Interviewer: A phenylalanine on one of the target's helices stands out at this site, ringed by binder side chains. The target is a type III secretion system chaperone from Cyanophyceae: MLKDDVNAGLAAISKPDNSSKLILNESGGCTISLPFPPSIVKLSGGQLQVEIRMAKTGEFFTLLSPLAAVHGQLSREFLDALLHRQFYAEQVSSLSFAIAVVGDSDLLVAVHHWMLDAIAPEEFKRLFQKFISAVLSALPEINNMASSEISLAPIHSEQNY

The starting design is an 84-residue minibinder: MKFKTFDDGLPLEIPPGFAKYMRKQMKKILKKYEKKGNKEIVEQAKEVLKMVDKLDKKEEVDDDDAIYLEIYFNQLGKKVRKAQ

How do they meet?

Designer: The complexes are models, and every binding outcome is predicted from them rather than measured. That phenylalanine, target F87, meets the binder's first and third helices. The third also covers target F60 and H113, while an early binder loop pairs its backbone with target I99 and V101.

Interviewer: Each step is compared with the parent, the best design so far. Which direction does binding move with D7N?

Designer: Upward, by prediction, so the mutation is kept. This loop aspartate forms a salt bridge with target K56, whereas asparagine has no lasting partner. The benefit may be indirect, since binder L10 gains a backbone hydrogen bond to target E51 and binder L12 reaches target L64.

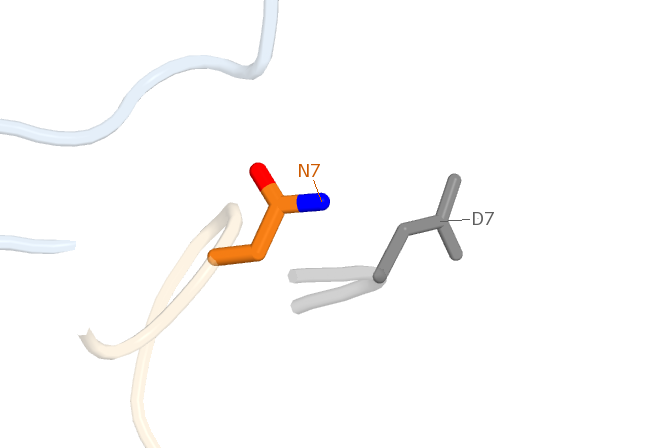
D7N, with the old binder laid onto the new pose, shows the old side chain in gray and the new in orange, while target residues, blue in close-ups, are too distant to draw. Here and below, any dashes link polar atoms that lie close in one sampled model; the description keeps to bonds found in a majority of the models.

Interviewer: Is I67L a stronger binder, a weaker one, or unchanged?

Designer: A far weaker one, as modelled. Either side chain on the third helix touches target F60 and H113, though binder E70 loses contact with the histidine. Leucine's branching may fit less well, but the contacts hardly explain so large a drop.

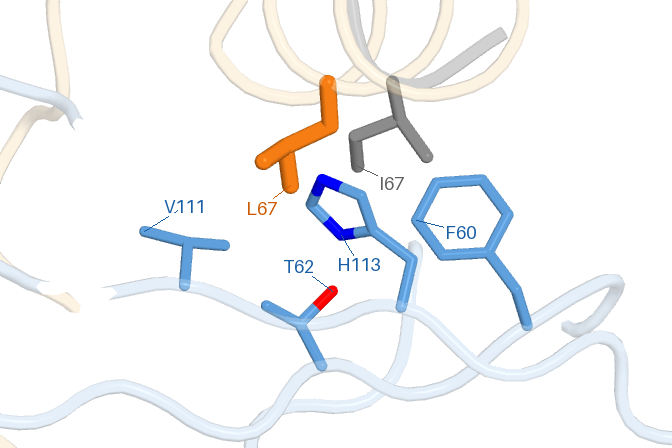
I67L is shown with target F60, T62, V111 and H113.

Interviewer: Does the F73I variant lose affinity?

Designer: Yes, predicted affinity falls sharply. The third-helix ring spans target L83 and F87, while isoleucine meets target Q86 and F87. Neighbouring binder N74 also loses its hydrogen bond to target Q86. The ring's breadth probably helps seat this stretch.

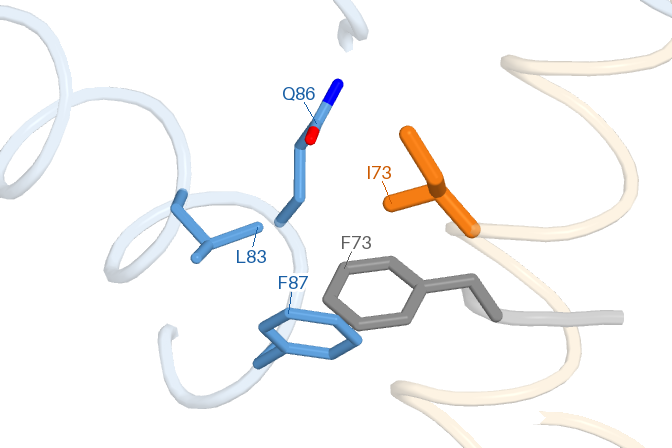
F73I is shown with target L83, Q86 and F87.

Interviewer: Is I29T with Y68F predicted to bind more strongly?

Designer: No, it appears comparable, and the parent stays. On the first helix, threonine only grazes target F87, where isoleucine rests against it. On the third, phenylalanine keeps tyrosine's contact with target F60 but lacks the hydroxyl that bonds to target E59. Neither lost interaction seems essential.

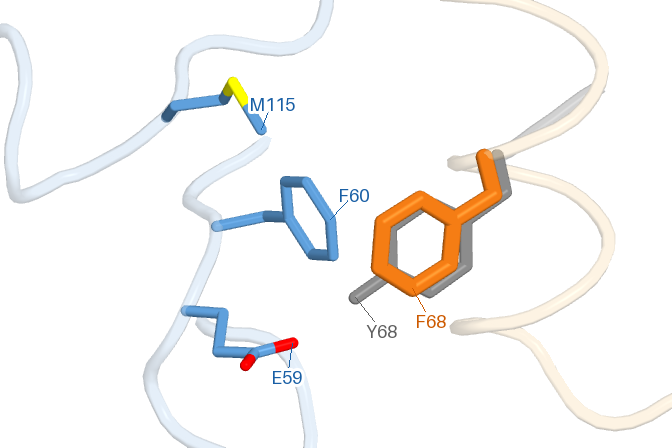
Y68F is shown with target E59, F60 and M115.

Interviewer: If F6Y and E13K were made, would binding suffer?

Designer: Yes, it is expected to suffer badly. In the parent's loop, F6 has no consistent partner, while E13 pairs backbones with target I99 and touches target V101. The variant cannot be placed reliably, so contacts cannot tell us which mutation is responsible.

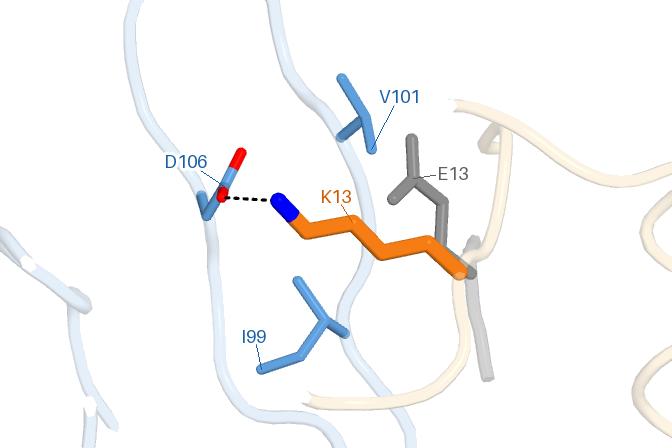
E13K is shown with target I99, V101 and D106.

Interviewer: Is this binder improved by M26L?

Designer: It appears not; predicted binding worsens. Methionine reaches from the first helix to target F87, and leucine loses that contact. A longer, flexible chain may be needed to reach the ring.

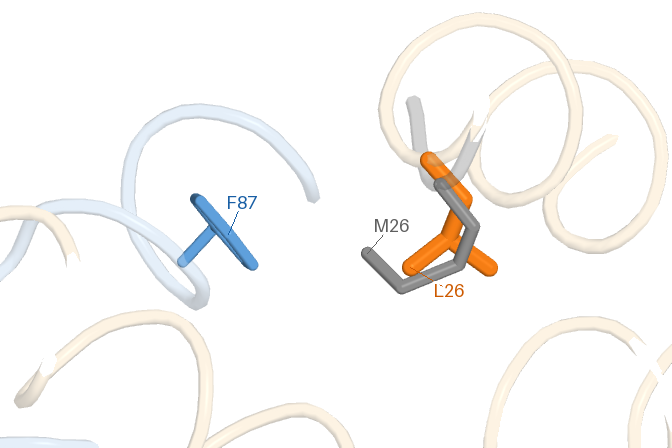
M26L is shown with target F87.

Interviewer: Which way does binding move with L10Q and F73D?

Designer: Steeply downward in the prediction, with no trustworthy pose. In the parent, loop residue L10 touches target A100 and makes backbone hydrogen bonds to target E51 and R53, while binder F73 covers target L83 and F87. Both mutations put polar groups at hydrophobic contacts, a likely cost, but their shares cannot be separated.

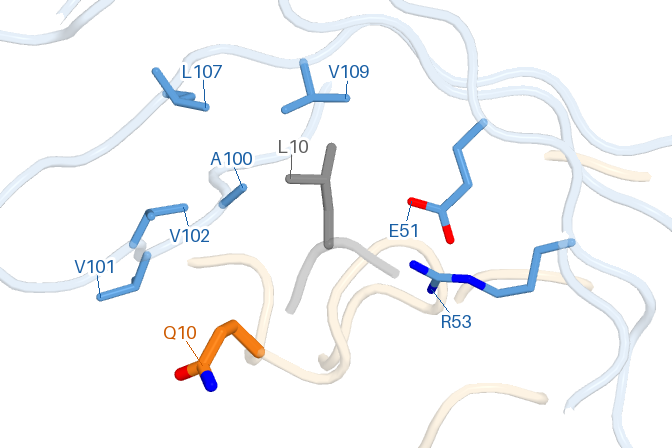
L10Q is shown with target E51, R53, A100 and V101, with the variant laid onto the parent's pose.

Interviewer: How would you sort E13P with P16K: stronger, weaker or unchanged?

Designer: Weaker, as computed. Proline has no amide hydrogen to donate, and position 13 trades its backbone pairing with target I99 for contacts with target L64, A98, A100 and V109. Binder K16 rests on target I99 and forms a salt bridge with target D106, where the old proline only skims the surface. But the pose moves: binder I14 takes over the pairing, and binder P11 loses its own with target V101. The loop seems to slip out of register.

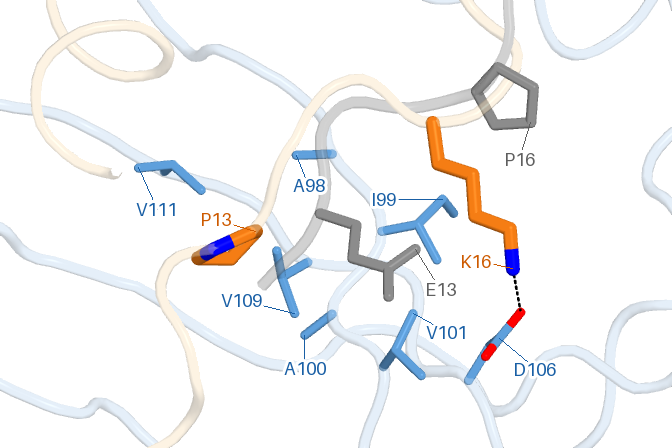
E13P and P16K are shown with target A98, I99, A100, V101, D106 and V109.

Interviewer: Does L12V cost affinity?

Designer: Yes, predicted affinity is lost. This loop leucine nestles among target L64, A98, A100 and V109, while valine retains only L64. It is probably too short to fill that hydrophobic patch.

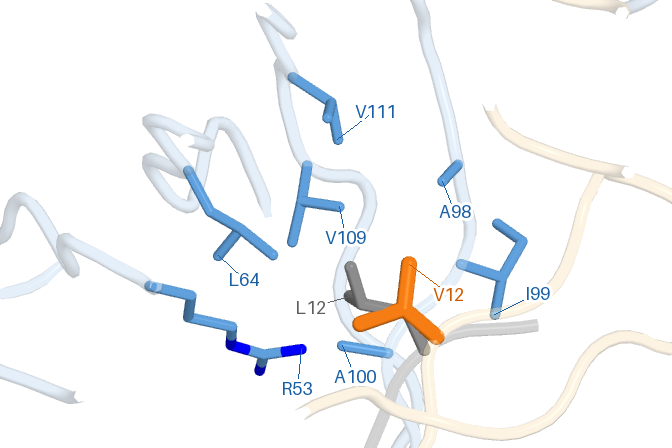
L12V is shown with target L64, A98, A100 and V109.

Interviewer: Is Y68K with E70N predicted to bind more strongly?

Designer: Yes, it is, and both third-helix mutations join the parent. Lysine replaces tyrosine's hydrogen bond to target E59 with a salt bridge and still lies against target F60. Asparagine keeps glutamate's hydrogen bond to target Q86, though not its contact with target H113. The charge pairing plausibly helps, but neither mutation appears alone.

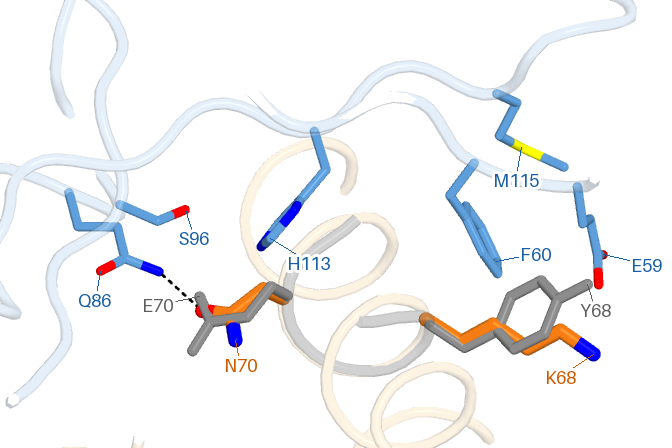
Y68K and E70N are shown with target E59, F60, Q86 and H113.

Interviewer: Would binding suffer with D8N and E13P?

Designer: Yes, severely, according to the model. Loop position 8 loses its faint contact with target S27, and proline merely brushes target I99 instead of pairing with it. The pose moves, and binder L10 loses its backbone bond to target R53. Both variants containing E13P fare worse, which casts suspicion on proline without isolating it.

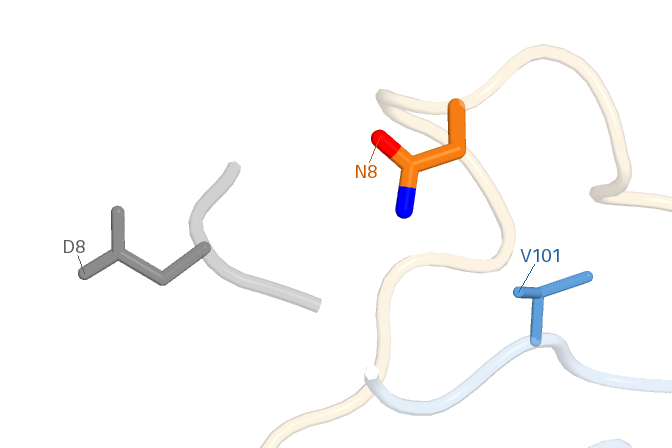
D8N is shown with target V101, with the old binder laid onto the new pose.

Interviewer: Does N74R improve the binder?

Designer: It appears not; computed binding weakens. This third-helix asparagine hydrogen-bonds to target Q86 and S96. Arginine instead reaches target H112 and the backbone of H113, apparently overshooting a site suited to a short polar group.

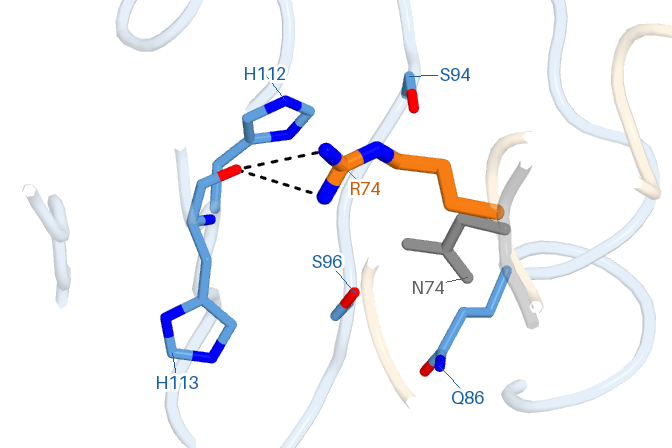
N74R is shown with target Q86, S96, H112 and H113.

Interviewer: Where does binding go with M22D and L76F?

Designer: Far downward, by prediction, and no dependable pose emerges. The parent's M22, on the first helix, touches target L83, and its L76, on the third, touches target F87. Burying a charge or crowding in a ring could each be responsible.

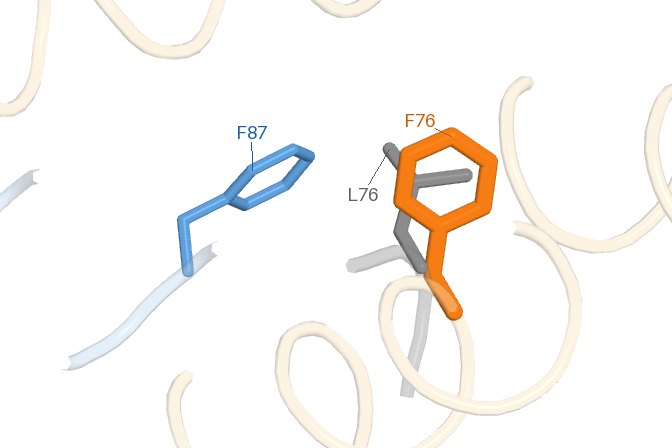
L76F is shown with target F87.

Interviewer: Which bin takes Y21R with I67F: stronger, weaker or unchanged?

Designer: Stronger, as predicted, and both are carried forward. On the first helix, tyrosine lies against target D80 and L83, whereas arginine forms a salt bridge with D80 and touches target L79. On the third, phenylalanine keeps target F60 and H113 and adds T62. Binder D64 also loses an unfavorable approach to the like-charged target E59. This step alone cannot divide the credit.

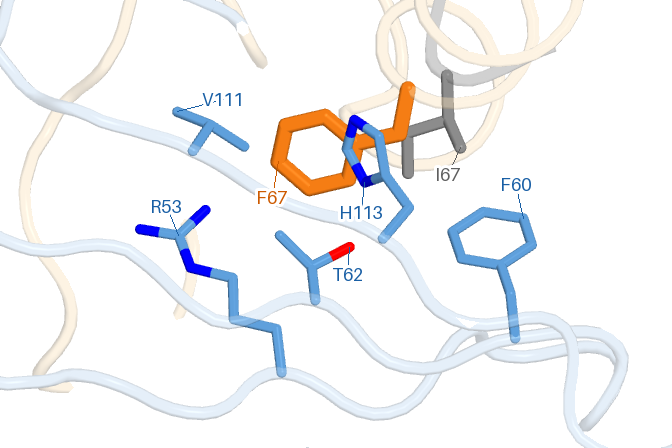
I67F is shown with target F60, T62 and H113.

Interviewer: Does the R21Y variant lose affinity?

Designer: Yes, predicted affinity drops, so arginine stays. Tyrosine regains target L83 but gives up the salt bridge to target D80 and the contact with L79. Since binder F67 is unchanged, this isolates a benefit from arginine, probably through charge pairing.

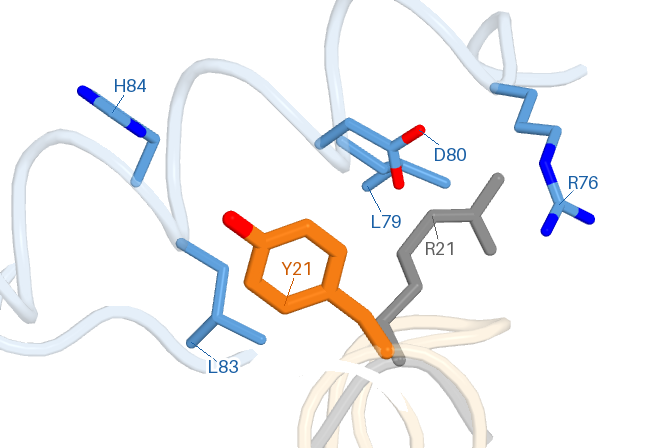
R21Y is shown with target L79, D80 and L83.

Interviewer: Which design comes out best overall?

Designer: The one carrying D7N, Y21R, I67F, Y68K and E70N. Its interface is modelled with confidence, and it is predicted to bind far better than the start: MKFKTFNDGLPLEIPPGFAKRMRKQMKKILKKYEKKGNKEIVEQAKEVLKMVDKLDKKEEVDDDDAFKLNIYFNQLGKKVRKAQ

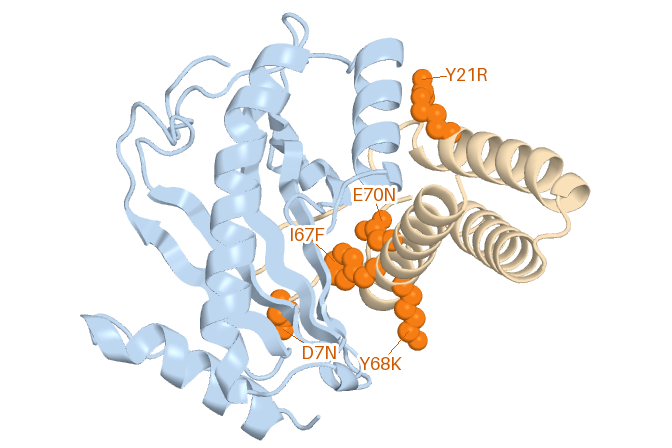
The whole final complex shows the target in pale blue, the binder in pale orange and the side chains that differ from the start as orange spheres.

Interviewer: What does this target want from a binder?

Designer: The predictions favor a loop that pairs backbones with target I99 and V101, with a full-length leucine at binder position 12. Around target L83 and F87, they favor hydrophobic cover, notably flexible M26 and aromatic F73 on the binder.

Against target F60 and H113, binder position 67 accommodates isoleucine or phenylalanine, but leucine fares poorly. Short amides at binder 70 and 74 suit the polar patch around target Q86. Positive side chains at binder 21 and 68 complement target D80 and E59, with firmer evidence for 21.

The predictions discourage shortening binder L12 or lengthening N74 to arginine. From paired mutations only, they also caution against proline at binder 13 and aspartate at binder 22 or 73.